The target is a MIP18 family-like domain-containing protein from Chloroflexota.

Target sequence: MSLEATLREQILLRLVQVIDPETGVDVLRMQLVEDLEVDEATGTVSYRFRPSSPLCPLALSLATDIKHAIAGIPGVHQQHITVTNYVRAEDLTQIINQDEA

Starting binder sequence: SRRRTRRRLERLIRQLESTDDVEEQLRILKRIQRVLSEAAREDPELYRAYRRLLRILYHIKRFMRRNRRNRRVRRLAKHMFIEHLEYFIERYLQ

Structure prediction before any mutation:
Amino acid sequence: MSLEATLREQILLRLVQVIDPETGVDVLRMQLVEDLEVDEATGTVSYRFRPSSPLCPLALSLATDIKHAIAGIPGVHQQHITVTNYVRAEDLTQIINQDEA
Amino acid sequence: SRRRTRRRLERLIRQLESTDDVEEQLRILKRIQRVLSEAAREDPELYRAYRRLLRILYHIKRFMRRNRRNRRVRRLAKHMFIEHLEYFIERYLQ
């Protein structure tokens, strides 16, 4: 066992703190984050964001909260996020993967 | 009435669609909040549906305020809220 949490473990610990405001349940238990892959050498984190409803009006807010929670971890330098199960999946994917001005 | 509520929301949706200024957007969202609050008091059968929509609106307004400088983010949030509100109208206010 590692004496220190791996980058993946740190990500999971942060994500249990991100709560879906409609359910009061964290985004991991809601299964909104899928296929989490971490390249510790580059600090690159890849995952799928799957809103629980294709019409979720808070999908952008939740995706932003998830991205920010992961970005706050030392050693994370880049995230690649794919949005699925959402009517605006392509738009949200494009927006959430951009650096903000 | 539900018809009156529908017409008021549709007018506000058109106004919201036509603005990119964040302060105008927030003013229109507050007007939508008033319409929904009044409707919730008048319609016990839809009270829970209106209350859920008011909670969503609270989070949309908060998100818009946090992203005052990011017009692209605000446009998507606005668009998704409008689509949700139009769905609500079709489902509950016909």

All structures and binding effects described here are computational predictions rather than experimental observations.

The first variant carries R72H and E83F, and computationally it binds less well than the starting design. Both positions lie on the binder's helix 4, where Arg72 hydrogen-bonds to the target's Gln94 and rests against Ile95, and Glu83 forms a salt bridge with the target's Arg88. Phenylalanine cannot supply that charge pairing, and histidine has less reach than arginine. The variant cannot be placed reliably on the target, however, so either mutation could be responsible. Both are dropped.

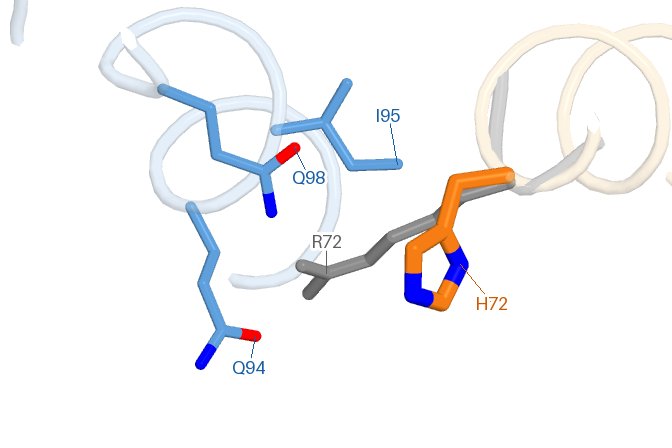
R72H near the target's Gln94, Ile95 and Gln98, with the old side chain in gray, the new one in orange and target residues in blue. The close-ups each come from a single predicted structure, whose polar contacts are dashed; the discussion ignores those that don't recur across predictions.

Our model suggests that the next pair, F63T and R72T, hinders recognition of the target. Phe63, on the binder's helix 3, normally lies against the target's Leu60 and Ser61. Threonine is much smaller than either residue it replaces and is less suited to a helix, so lost surface and a less stable fold are both plausible causes. The binding geometry is again too uncertain to interpret, and the starting design stays.

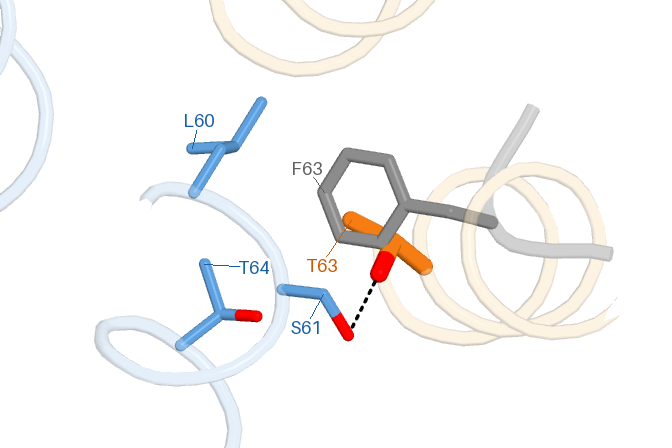
F63T beside the target's Leu60, Ser61 and Thr64.

S37R together with H84F brings a large predicted gain in complex formation. Position 37, on the binder's helix 2, makes no lasting contact with the target as serine or as arginine. Position 84, on helix 4, meets the target's Pro57 before and after. A nonpolar aromatic face suits a proline ring, and phenylalanine is easier to bury than histidine. That makes H84F the likelier source of the gain, though this variant does not separate the two. Both are carried forward.

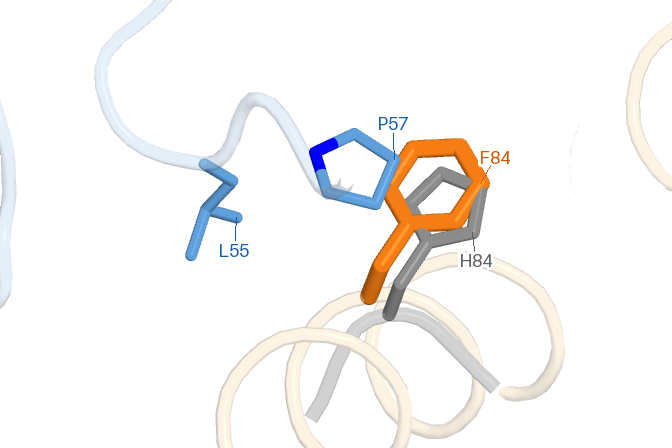
H84F with the target's Leu55 and Pro57.

In silico, combining R72N with F84Q should lower affinity sharply relative to the best design so far. In that design, the binder's Arg72 touches the target's Ile95 and hydrogen-bonds to Gln98, while Phe84 covers the target's Pro57. The mutations shorten the first side chain and exchange the aromatic ring of the second for a polar amide. Uncovering the proline may be costly, but no dependable model of the complex emerges to show it. Neither mutation is kept.

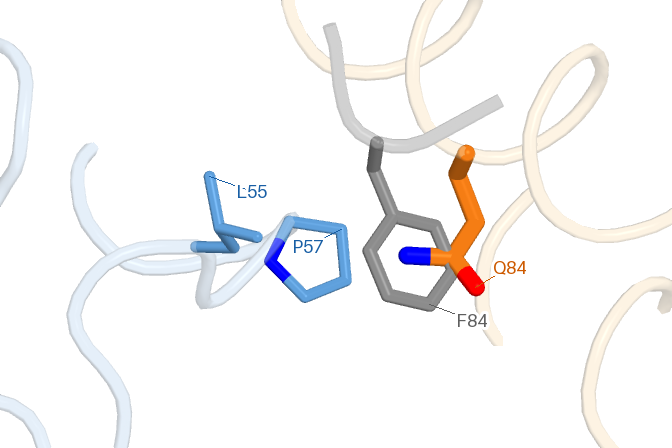
F84Q with the target's Leu55 and Pro57.

Computationally, the binder carrying I56V binds far less well than the best design so far. Ile56, on the binder's helix 3, spans the target's Glu22, Pro57 and Leu58. Valine, one carbon smaller, still reaches Pro57 and Leu58 but no longer meets Glu22. So large a penalty for so small a change suggests a snug site where two target loops come together, one that valine leaves underfilled. Isoleucine stays.

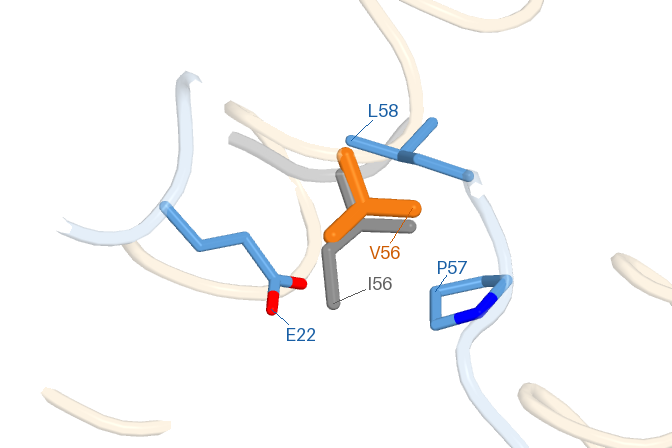
I56V among the target's Glu22, Pro57 and Leu58.

Our model suggests that R72E with Y87N weakens recognition of the target. Despite the reversed charge, the binder's Glu72 keeps the contact with the target's Ile95 and a hydrogen bond to Gln98. The visible loss is farther along helix 4, where the binder's Tyr87 lies against the target's Leu55 and the short, polar asparagine only grazes it. This points toward Y87N as the cause without isolating it. The pair is set aside.

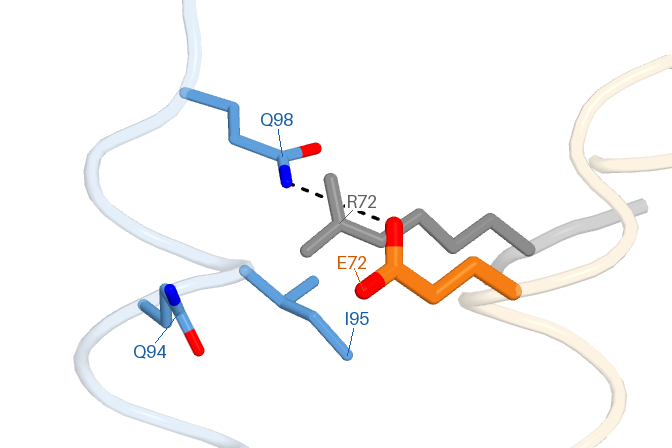
R72E near the target's Gln94, Ile95 and Gln98.

For V73L, the predicted consequence for complex formation is essentially no difference. Val73, on the binder's helix 4, only brushes the target's Leu60 and Ile95, whereas the longer leucine settles against Thr64 and Ile95. Meanwhile, the binder's Leu76 loses its contact with the target's Asp91. The added packing may simply be offset by that loss one helical turn away, and valine is retained.

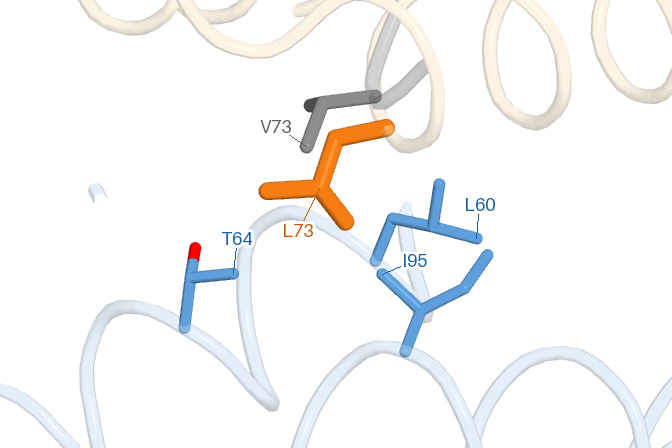
V73L with the target's Leu60, Thr64 and Ile95.

In silico, L76Y should reduce affinity substantially. Leu76, on the binder's helix 4, sits among the target's Leu60, Asp91, Leu92 and Ile95, a largely hydrophobic patch formed by two helices. Tyrosine touches the same residues, so the contacts alone do not explain the result. A reasonable inference is that the site fits a compact aliphatic side chain better than a long, rigid ring with a polar tip. Leucine remains.

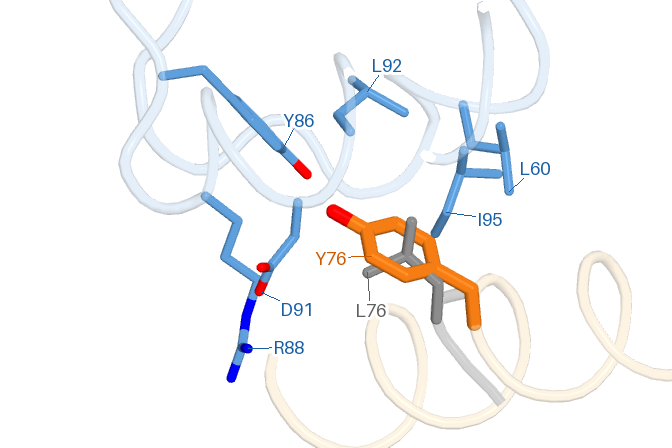
L76Y surrounded by the target's Leu60, Tyr86, Arg88, Asp91, Leu92 and Ile95.

Computationally, the binder carrying A77Q binds much more favorably than the best design so far. Ala77, on the binder's helix 4, makes only glancing contact with the target's Leu60. Glutamine reaches far enough to hydrogen-bond to the backbone of the target's Pro57. Proline has no backbone NH, so the natural partner for the glutamine amide is its carbonyl oxygen. Satisfying that group beside a hydrophobic patch probably helps fix the binder in position. As the only change, A77Q takes the credit and is carried forward.

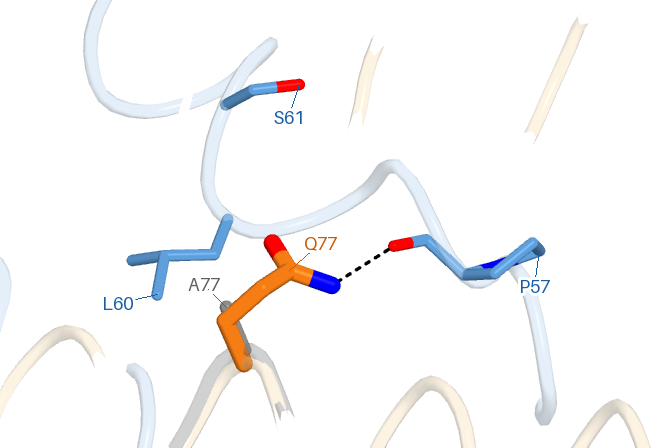
A77Q with the target's Pro57, Leu60 and Ser61.

Our model suggests that R72E on its own leaves recognition of the target about the same. Like arginine, the binder's Glu72 touches the target's Ile95 and hydrogen-bonds to Gln98, whose amide can be either donor or acceptor. The salt bridge from the binder's Arg66 to the target's Asp65 disappears at no evident net cost. The result strengthens the suspicion that Y87N caused the loss when paired with R72E, although the binder has since gained Gln77. Arg72 is kept.

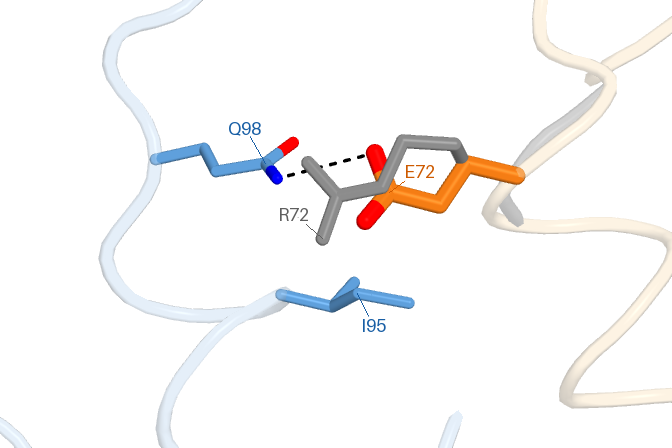
R72E near the target's Ile95 and Gln98.

With F84I, complex formation suffers a large predicted loss. The binder's isoleucine still touches the target's Pro57, but the surrounding interface shifts. The binder's Leu76 and Met80 both gain contact with the target's Arg88, and Met80 also with Val87. In exchange, the binder's Ile56 and Ile60 lose the target's Leu58, and Val73 loses Ile95. Hydrophobicity alone appears insufficient at position 84, where the flat ring may help seat both interface helices. Phenylalanine stays.

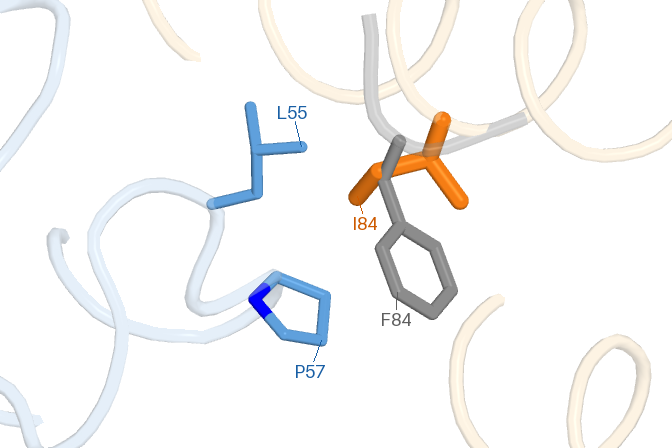
F84I with the target's Leu55 and Pro57.

In silico, Q77F should weaken binding considerably. The binder's phenylalanine lies against the target's Leu58 and Leu60 but cannot make the hydrogen bond to the Pro57 backbone. Elsewhere, the binder's Met80 gains contact with the target's Arg88, while Arg72 loses its bond to Gln98, Val73 loses Ile95 and His79 loses Arg88. The bulky ring may be displacing helix 4. With both alanine and phenylalanine faring far worse than glutamine, the hydrogen bond looks more valuable than filling the space, and Gln77 is retained.

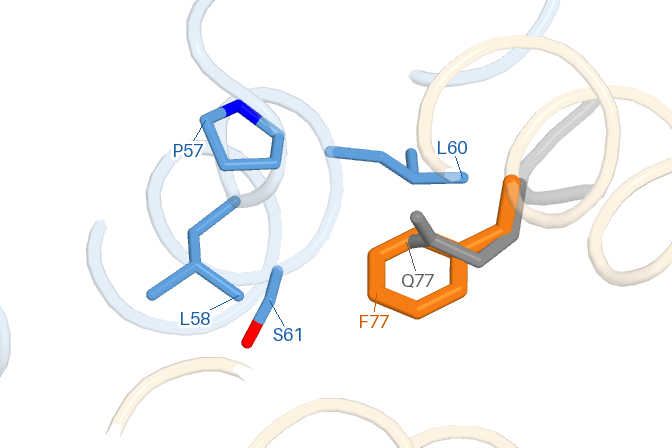
Q77F among the target's Pro57, Leu58, Leu60 and Ser61.

Computationally, the binder carrying M80I and E83D compares favorably in binding with the best design so far. On the binder's helix 4, Met80 touches the target's Ala59, Leu60 and Tyr86, while its replacement sits against Pro57 and Tyr86. Asp83 preserves the salt bridge to the target's Arg88 without glutamate's additional packing, and the binder's Ile56 loses contact with the target's Leu58. The gain therefore does not seem to come from more extensive contact. Shorter, less flexible side chains may give up less freedom on binding, but neither mutation can be credited alone. Both are carried forward.

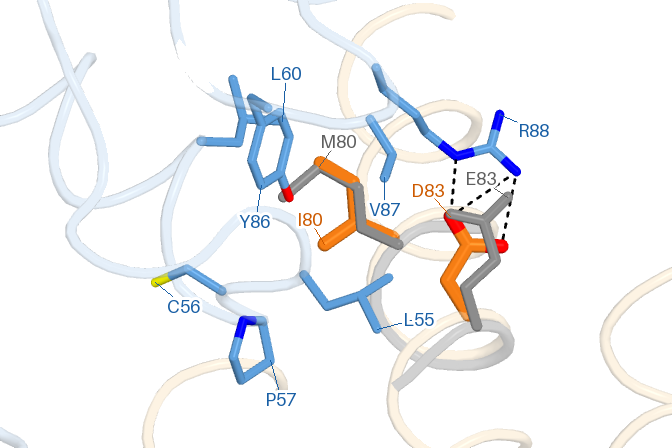
M80I and E83D with the target's Leu55, Cys56, Pro57, Leu60, Tyr86, Val87 and Arg88.

Our model suggests that R66L with I80H greatly hinders recognition of the target. On the binder's helix 3, Leu66 gives up arginine's salt bridge to the target's Asp65 and finds no stable partner. The binder's His80 keeps the target's Pro57 and Tyr86, and also touches Leu55 and Cys56 and hydrogen-bonds to their backbone. The binder's Leu76 gains contact with the target's Arg88. Since the Asp65 bridge was lost harmlessly with R72E, the cost of burying a polar imidazole is the more likely explanation, though it is not isolated. Both mutations are dropped.

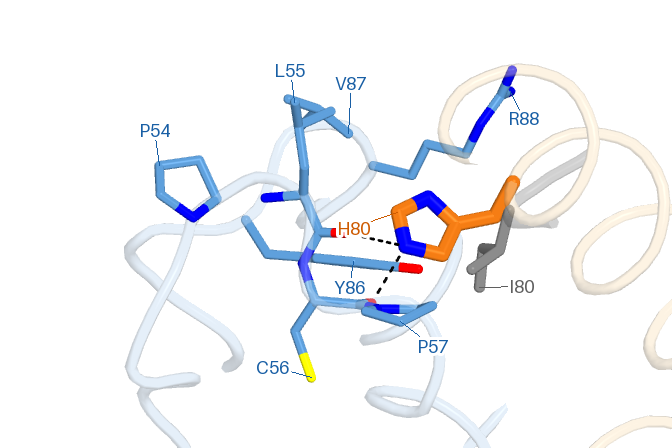
I80H with the target's Pro54, Leu55, Cys56, Pro57, Tyr86, Val87 and Arg88.

The pair R52Y and H79W makes no clear predicted difference to complex formation. On the binder's helix 3, Tyr52 replaces arginine's salt bridge to the target's Glu22 with a hydrogen bond and packing against the same residue. On helix 4, Trp79 lies against the target's Arg88 as histidine does, and the binder's Ile56 regains the target's Leu58. Each position keeps its partner, which may explain the even result, although opposing effects could cancel. Neither is adopted.

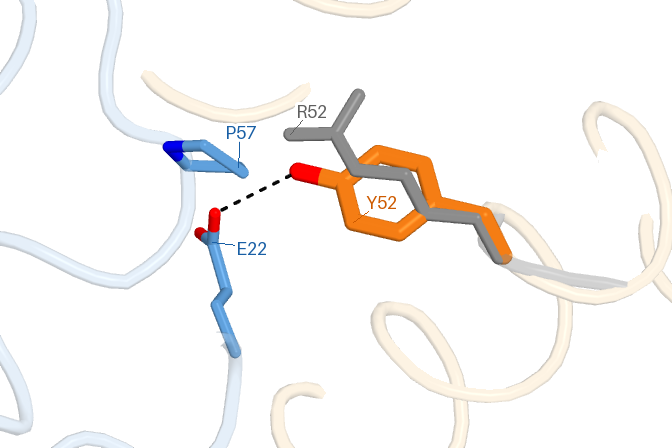
R52Y with the target's Glu22 and Pro57.

In silico, F63Y with Y87L should leave affinity about unchanged. The binder's Tyr63 preserves the ring's contacts with the target's Leu60, Ser61 and Thr64 and adds a hydrogen bond to Thr64. The binder's Leu87 still covers the target's Leu55, which Asp83 now also touches. The new bond may do little more than replace one to water. Set beside Y87N, the result suggests that position 87 needs nonpolar bulk but not necessarily a ring. The best design so far is unchanged.

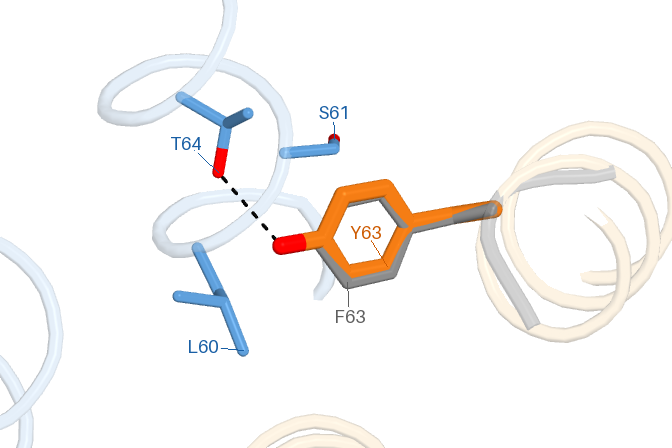
F63Y beside the target's Leu60, Ser61 and Thr64.

Computationally, the binder carrying H79L binds comparably to the best design so far. Leucine on the binder's helix 4 rests against the target's Arg88, just as histidine and tryptophan do. Arginine offers a long aliphatic stretch as well as a charge, which may be why such different side chains are accommodated. His79 stays.

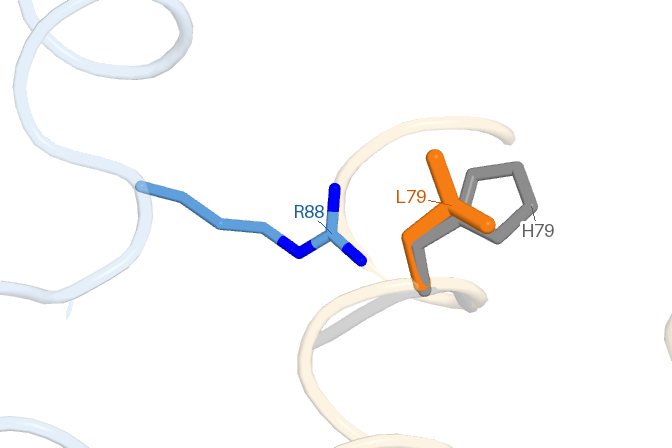
H79L beside the target's Arg88.

The best design overall carries S37R, A77Q, M80I, E83D and H84F. It is predicted to bind far better than the starting design, and its interface is modelled with confidence.

Final binder sequence: SRRRTRRRLERLIRQLESTDDVEEQLRILKRIQRVLREAAREDPELYRAYRRLLRILYHIKRFMRRNRRNRRVRRLQKHIFIDFLEYFIERYLQ

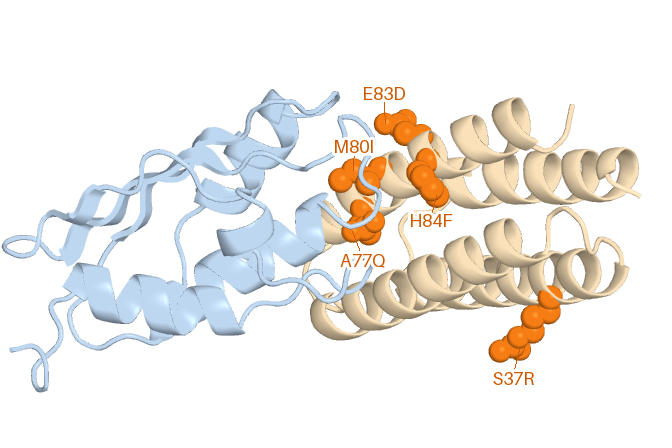
The whole final complex, with the target in pale blue, the binder in pale orange and the side chains that differ from the start as orange spheres.

The predictions favor a binder that closely encloses the target's loop from Leu55 to Leu58, above all Pro57. On the binder, that means an aromatic ring at 84, isoleucine at 56, and glutamine at 77 to hydrogen-bond to the proline's backbone. Isoleucine at 80 is favored in combination with aspartate at 83, which pairs with the target's Arg88. Binder position 76 is best left as leucine in the patch formed by the target's Leu60, Leu92 and Ile95, and position 87 appears to need a sizeable nonpolar surface against Leu55. The binder's His59 and Ile60 also cover the target's Leu58, but were never varied.

Other binder positions look more forgiving. Position 72 accepts a long polar side chain of either charge, position 73 valine or leucine, and position 79 histidine or leucine. Tyrosine appears tolerated at 52 and 63, as does tryptophan at 79, though each was seen only in a double mutant.

The predictions argue against shrinking the binder's Ile56, replacing the ring at 84 with a branched aliphatic side chain, or putting large aromatics at 76 or 77. Less firmly, because these mutations came in pairs, they also disfavor polar replacements at 80 and 84, short polar residues at 63, 72 and 87, and removing the acid at 83. Added contacts and hydrogen bonds do not reliably improve predicted affinity here, and the shape and polarity of the side chains around the target's Pro57 appear to matter more.